# Minibinder design against ribosome-binding factor A

The target is ribosome-binding factor A from the Patescibacteria group.

Target sequence: MKNRIERINKLIREKIAEILLKEVFIENGLITVQSADTTKDLKYTKIKVSVIPFEKSGKVLKILERNLPNIQKELNSAIKIKFVPKVKFEIDVTEENADRIEKILRMIKNN

Starting binder sequence: DEEDEEEIARVLEIVLELAEEALNADLEERYEILKEMLRVLEEGYESVEDEKNRRILRRYIRRVKELIEELEEALEEEEEEQ

Backbone model:
């Protein structure tokens, strides 16, 4: 059986993705919720988002942080548990880092 | 899983920094940096349990080893010319 934290993480990830689609608009861009990681005491959840194109990531993070009170309020309303964790947003840079590494290794190879 | 994904992200962040340094380095410095990159990748490979993630790291390991071999040949040629 899946543990309680995994079920909470999945639920929060899904609800945050729905909220972001409705509340956050980025012109010519895409925000994807990659993961939710909730602490064992259920007080905090870290949400990693990826942004396409990546150069919009800084602007997106600022928008998410500015809208966080509203996003949290919507999450609290959507999830029927006694204590809903407080969420924090981070940018997922893994794909961008992988792309940069691939480009550099090709440059070294051809140099 | 999430622990493996965090470890790969950490490893790739370090590898990116090393790759940028290697790109701007001379051959001897580049060789040393690539050896450090290989060590970081191999350490990450030992830490990661998921086979999909292990294949990703193994691919980087193979590519870095090829670059190291090419640099060893270039450095050997420089020594023979001297």
């Amino acid at each position: 059986m899946k543990n309680r934290i995994e079920r909470i993480n999945k639920l929060i990830r899904e609800k945050i993705a729905e909220i972001l689609l409705k509340e956050v608009f980025i012109e010519n861009g895409l925000i994807t919720v990659q993961s939710a990681d909730t602490t064992k005491d259920l007080k905090y959840t870290k949400i990693k988002v990826s942004v396409i194109p990546f150069e919009k990531s800084g602007k997106v993070l600022k928008i998410l942080e500015r809208n966080l009170p509203n996003i949290q309020k919507e999450l609290n309303s959507a999830i029927k548990i006694k204590f809903v964790p407080k969420v924090k947003f981070e940018i997922d840079v893994t794909e961008e880092n992988a792309d940069r590494i691939e480009k550099i290794l090709r440059m070294i190879k051809n140099n | 899983d999430e622990e493996d994904e965090e470890e790969i992200a950490r490893v790739l962040e370090i590898v990116l920094e090393l790759a940028e340094e290697a790109l701007n380095a001379d051959l001897e410095e580049r060789y040393e940096i690539l050896k450090e990159m290989l060590r970081v990748l191999e350490e990450g490979y030992e830490s990661v349990e998921d086979e999909k993630n292990r294949r990703i790291l193994r691919r980087y390991i193979r590519r870095v080893k090829e670059l190291i071999e090419e640099l060893e040949e270039a450095l050997e040629e420089e020594e023979e010319e001297q």

All structures and binding effects described here were inferred by computation, not observed in experiments.

## 1. R30F

R30F was computed to be strongly unfavorable. In the starting design, Arg30 in the binder's second helix lay against target Ile108. With phenylalanine there, the binder could not be placed reliably. A rigid ring may fit this site less well than a long, flexible side chain.

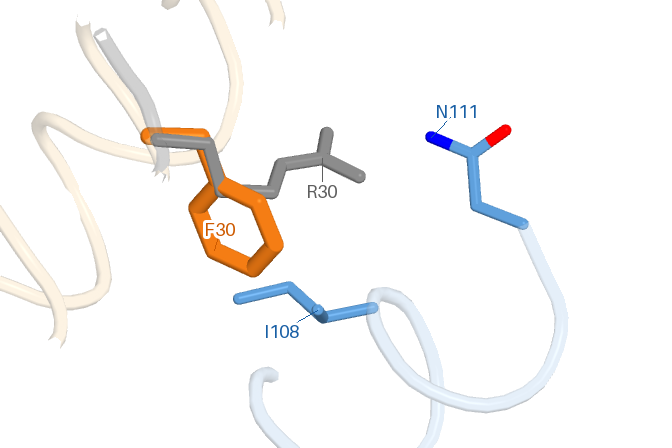
R30F near target Ile108 and Asn111, overlaid on the earlier pose, with the old side chain gray, the new one orange and target residues blue. The close-ups each come from a single predicted structure, whose polar contacts are dashed; only those that persist from model to model count as bonds in the text.

## 2. E6P/V15Y/E20Q/Y60H

Together, E6P/V15Y/E20Q/Y60H were expected to reduce affinity sharply, and the binding mode became uncertain. Binder Val15 had touched target Ile101, while Tyr60 had covered Ile101, Glu102 and Leu105. Binder Glu20 had only grazed target Ile104, and Glu6 had no consistent partner. Proline could have disrupted the first helix, or tyrosine crowded Ile101, but no substitution was isolated.

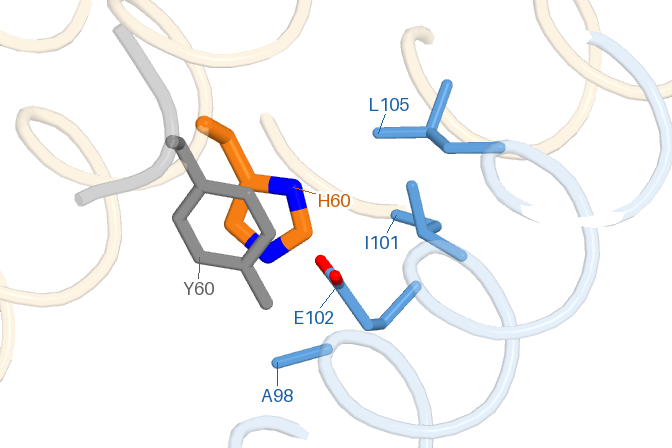
Y60H beside target Ala98, Ile101, Glu102 and Leu105.

## 3. L16Q

L16Q was computed to be unfavorable. Leu16, in the binder's first helix, had nestled among target Asn97, Arg100 and Ile101. The glutamine variant had no dependable pose, plausibly because a polar amide is a poor partner for the nonpolar surface around Ile101.

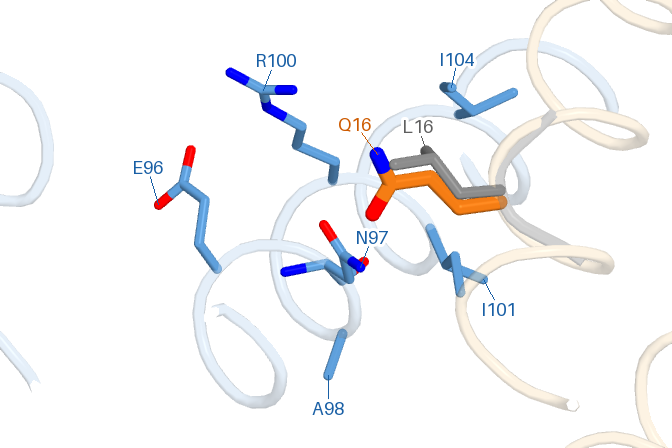
L16Q overlaid on the earlier pose, near target Asn97, Arg100, Ile101 and Ile104.

## 4. Y60E

With Y60E, predicted affinity was essentially unchanged. In the binder's third helix, Glu60 lost tyrosine's contacts with target Ile101 and Leu105 and sat against the like-charged Glu102, which binder Arg63 now also leaned on. The contacts do not explain this tolerance. The starting design remained the current lead.

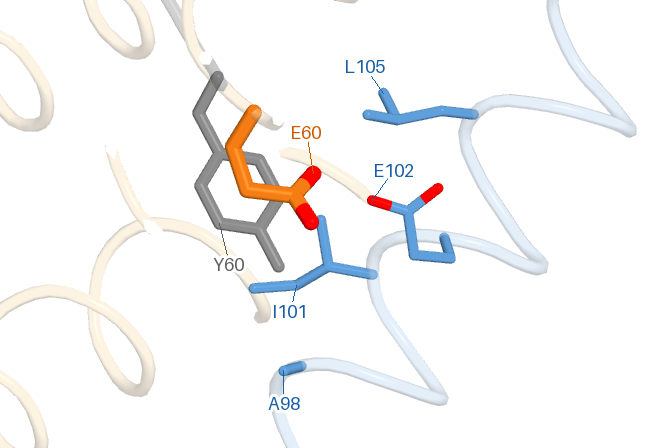
Y60E with target Ala98, Ile101, Glu102 and Leu105.

## 5. A19T/E20D

The pair A19T/E20D was expected to reduce affinity, and it left the pose unresolved. Binder Ala19 had rested against target Ile104, with Glu20 at the fringe of that contact. Threonine adds branched bulk, and both new residues favor helices less than those they replaced, so either could have been responsible.

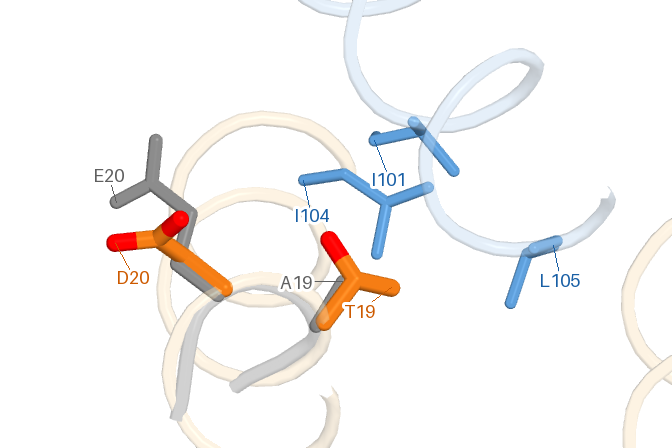
A19T/E20D overlaid on the earlier pose, near target Ile101, Ile104 and Leu105.

## 6. I8Y

I8Y was computed to be favorable and became the current lead. Ile8, early in the binder's first helix, had made no lasting contact, whereas tyrosine reached target Thr94. Binder Leu12 also gained contact with target Ala98, and Val64 with Leu105. The longer side chain apparently extended the interface and helped the rest of the binder settle.

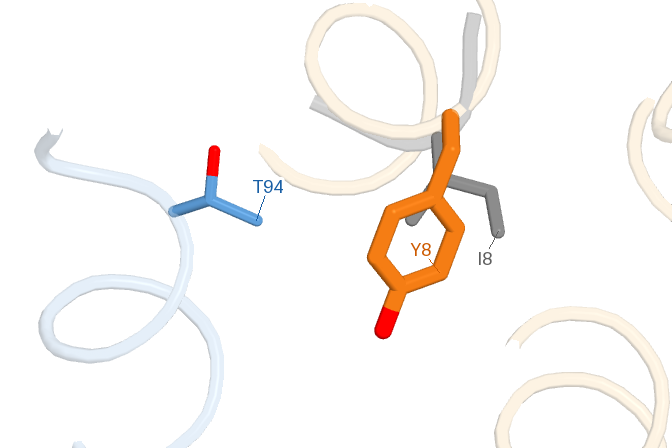
I8Y beside target Thr94.

## 7. Y60H

On its own, Y60H was computed to be neutral and was not retained. In the current lead, binder Tyr60 hydrogen-bonded to the target's Ala98 backbone and touched Ile101. Histidine lost that bond but contacted Ile101 and Glu102, while binder Leu23 reached target Ile108. This suggests that the other substitutions drove the loss in variant 2, although the background differed.

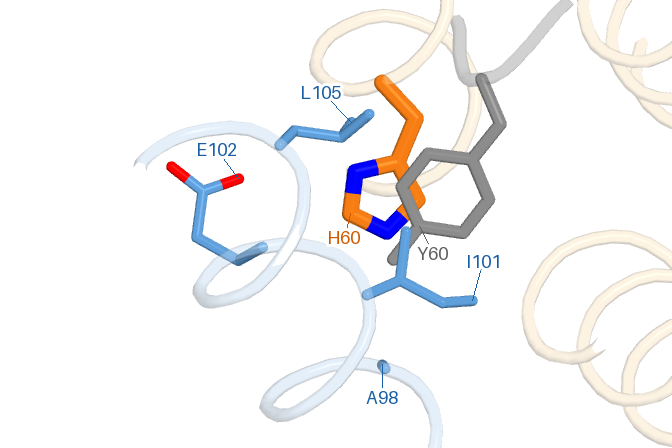
Y60H near target Ala98, Ile101, Glu102 and Leu105.

## 8. E70K

The charge reversal E70K left expected affinity about the same and was set aside. Glu70, in the binder's third helix, had formed a salt bridge with target Lys109, which the new lysine only brushed. That ion pair seemed to contribute little, as is common for exposed ones.

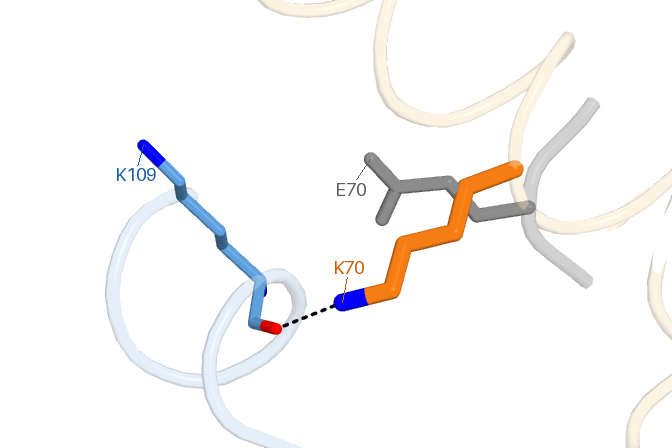
E70K beside target Lys109.

## 9. Y8A/V15I/E20K/V64L

A large reduction in affinity was expected for Y8A/V15I/E20K/V64L, whose placement on the target was unreliable. The variant removed the binder ring touching target Thr94 and enlarged the side chains facing Ile101 and Leu105. It also replaced binder Glu20, by then salt-bridged to target Arg100, with a positive charge. Lost contact, crowding and repulsion were all possible causes.

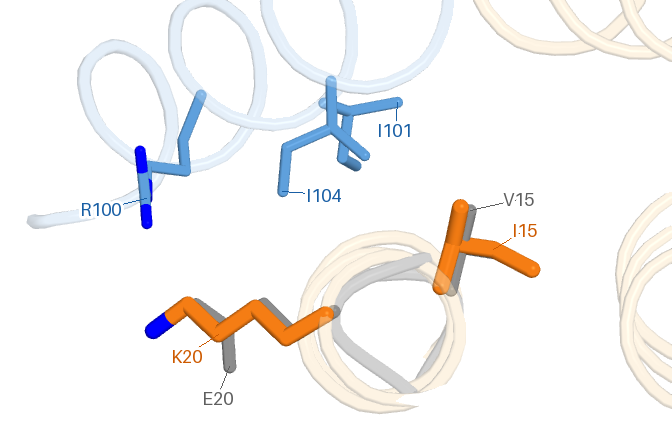
E20K and V15I overlaid on the earlier pose, near target Arg100, Ile101 and Ile104.

## 10. E2Q/E13A/L16V/Y60F

E2Q/E13A/L16V/Y60F had no appreciable computed effect, so the current lead stood. Binder Gln2 replaced a like-charge approach to target Asp37 with a hydrogen bond to the Ala36 backbone. Val16 kept leucine's partners, and position 13 still only skimmed target Asn97. Phe60 lost the bond to target Ala98 but lay against Ala98, Ile101 and Glu102, and binder Ala9 reached Thr94. Gains and losses may have canceled.

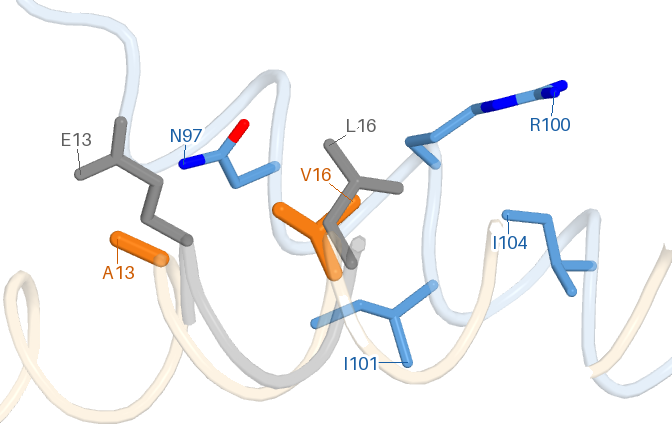
L16V and E13A near target Asn97, Arg100, Ile101 and Ile104.

## 11. E2N/E5Y

E2N/E5Y was expected to enhance affinity, and both substitutions were carried forward. Binder Glu2 had pressed against the acidic target Asp37, whereas neutral Asn2 hydrogen-bonded to the Ala36 backbone. Glu5 had lacked a steady partner, but Tyr5 lay across target Asp92 and Thr94 and hydrogen-bonded to Asp92. Binder Ala9 also met Thr94. Relieved repulsion and added aromatic contact could each have helped.

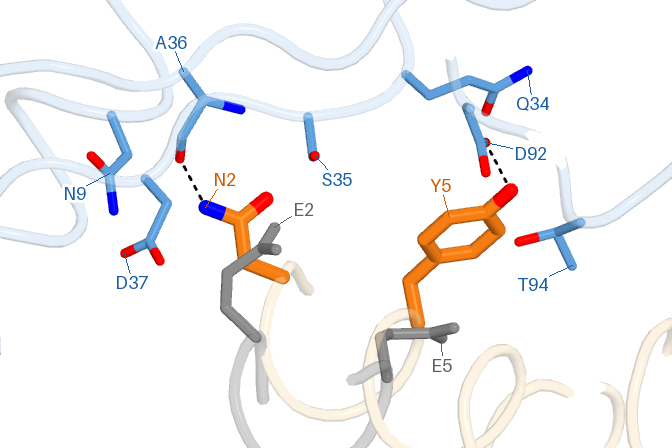
E2N/E5Y with target Ser35, Ala36, Asp37, Asp92 and Thr94.

## 12. Y60F

Predicted affinity hardly moved with Y60F, and tyrosine was kept. Without its hydroxyl, the binder's ring lost the hydrogen bond to target Ala98 but contacted Ala98, Ile101 and Glu102. Binder Glu20 slipped off target Ile104. As with histidine, the bond appeared dispensable.

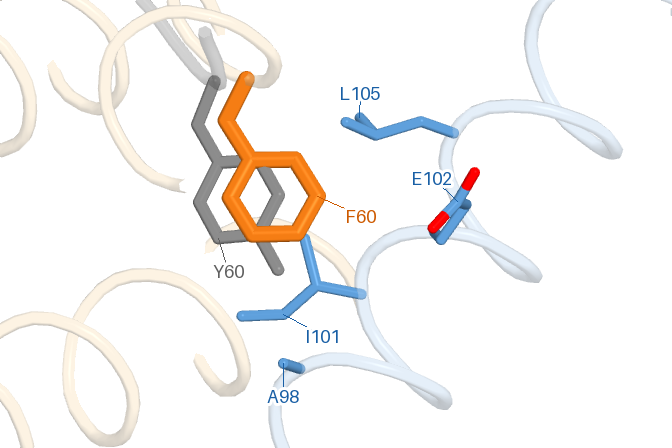
Y60F beside target Ala98, Ile101, Glu102 and Leu105.

## 13. E6N

E6N was computed to be favorable and joined the current lead. Binder Glu6 had formed a salt bridge with target Lys48. Asn6 instead hydrogen-bonded to target Asp37, as binder Asn2 now did too. A neutral amide probably suited this partly acidic strand surface well enough to outweigh the lost ion pair.

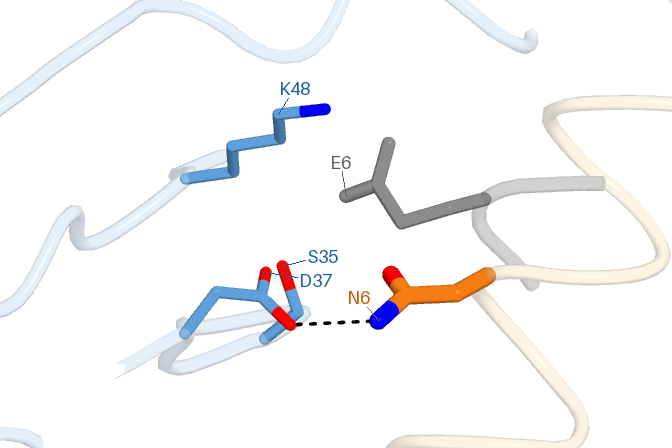
E6N near target Ser35, Asp37 and Lys48.

## 14. A9S/V11A/R63M/E70D

Enhanced affinity was expected from A9S/V11A/R63M/E70D, which became the current lead. Binder Ser9 kept alanine's contact with target Thr94 and added hydrogen bonds to Thr94 and Lys48. Binder Arg63 had paired with target Glu102 but sat near the positive Arg106, while Met63 made nonpolar contact with Leu105. Asp70 preserved the salt bridge to target Lys109, and position 11 remained without a stable contact. Ser9 and Met63 were plausible contributors, though neither was tested alone.

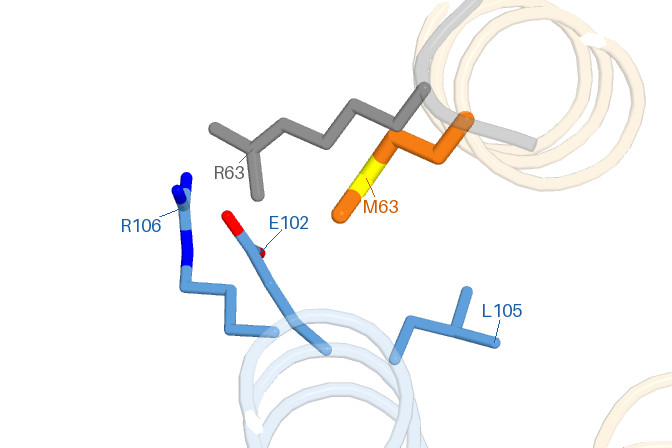
R63M with target Glu102, Leu105 and Arg106.

## 15. L16I/R30K

Though chemically conservative, L16I/R30K was computed to be unfavorable. Binder Ile16 kept target Arg100 and Ile101 but lost Asn97, and Lys30 scarcely reached Ile108, which arginine had lain against. Binder Tyr60 also lost contact with target Glu102. Because the similarly branched valine had been tolerated at position 16 in variant 10, branching alone was an unlikely explanation, and the cost could not be assigned to either substitution.

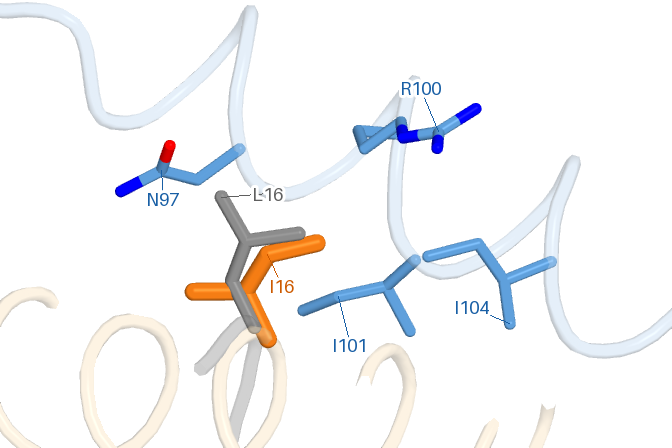
L16I near target Asn97, Arg100, Ile101 and Ile104.

## 16. Y60R

Y60R was computed to make little difference and was not adopted. Binder Arg60 kept the hydrogen bond to the target's Ala98 backbone and added a salt bridge to Glu102, but gave up Ile101. Elsewhere, binder Asn6 gained contact with target Asp37 and Met63 with Glu102, while Tyr5 lost Thr94. Position 60 thus appeared to accept either charge as well as a ring.

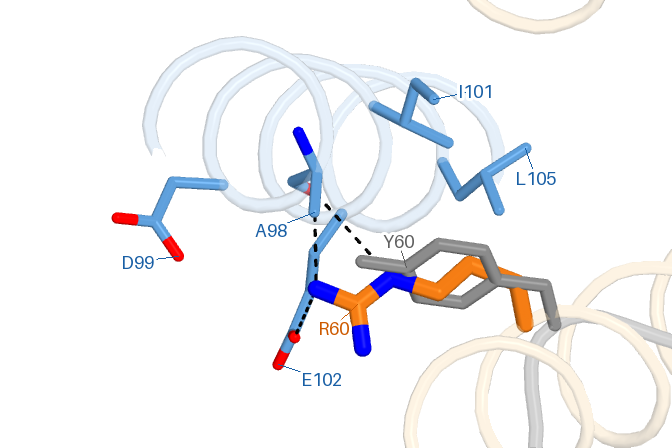
R60, introduced by Y60R, near target Ala98, Ile101, Glu102 and Leu105.

## 17. R59H

R59H was expected to reduce affinity greatly. Arg59, in the binder's third helix, had formed a salt bridge with target Glu102. The shorter, mostly neutral histidine touched and hydrogen-bonded to Glu102 instead, and binder Met37 gained contact with target Leu105. The lost charge pairing may have mattered especially because Arg63, an earlier partner of Glu102, was already gone.

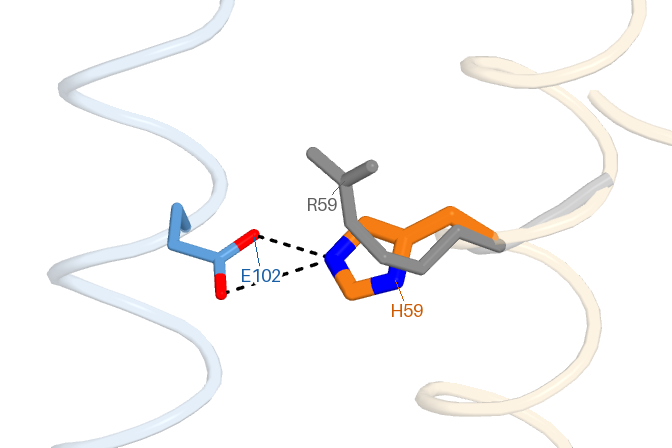
R59H beside target Glu102.

## Final design

Variant 14 was the best overall, combining E2N/E5Y/E6N/I8Y/A9S/V11A/R63M/E70D. It was computed to be far more favorable than the starting design, with a confidently predicted interface.

Final binder sequence: DNEDYNEYSRALEIVLELAEEALNADLEERYEILKEMLRVLEEGYESVEDEKNRRILRRYIRMVKELIEDLEEALEEEEEEQ

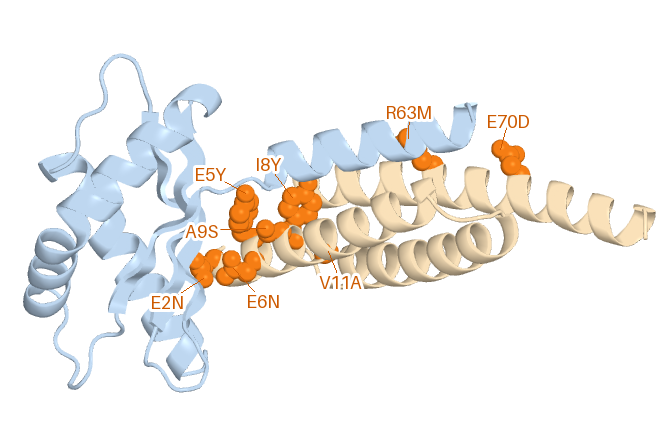
The final complex, with the target pale blue, the binder pale orange and side chains that differ from the start as orange spheres.

## What this target wants from a binder

The predictions favor nonpolar coverage of target Ile101, Ile104, Leu105 and Ile108, supplied by binder Leu12, Val15, Leu16, Ala19, Leu23, Met63, Val64 and Leu67. They also favor keeping Arg30 against target Ile108 and Arg59 paired with Glu102. Binder Glu20, opposite target Arg100, changed only in unfavorable combinations, so its individual value is uncertain.

The modelled gains came largely from extending the first helix's contacts. They favor tyrosines at binder positions 5 and 8 near target Asp92 and Thr94, neutral amides at 2 and 6 beside the Ser35–Asp37 strand, and possibly serine at 9. Only Tyr8 and Asn6 were isolated as improvements. Binder positions 60 and 70 appear permissive.

The predictions argue against phenylalanine at binder position 30, glutamine at 16 and histidine at 59. More tentatively, they discourage acidic residues near target Asp37, proline in the first helix and extra bulk at binder positions 15, 19 and 64.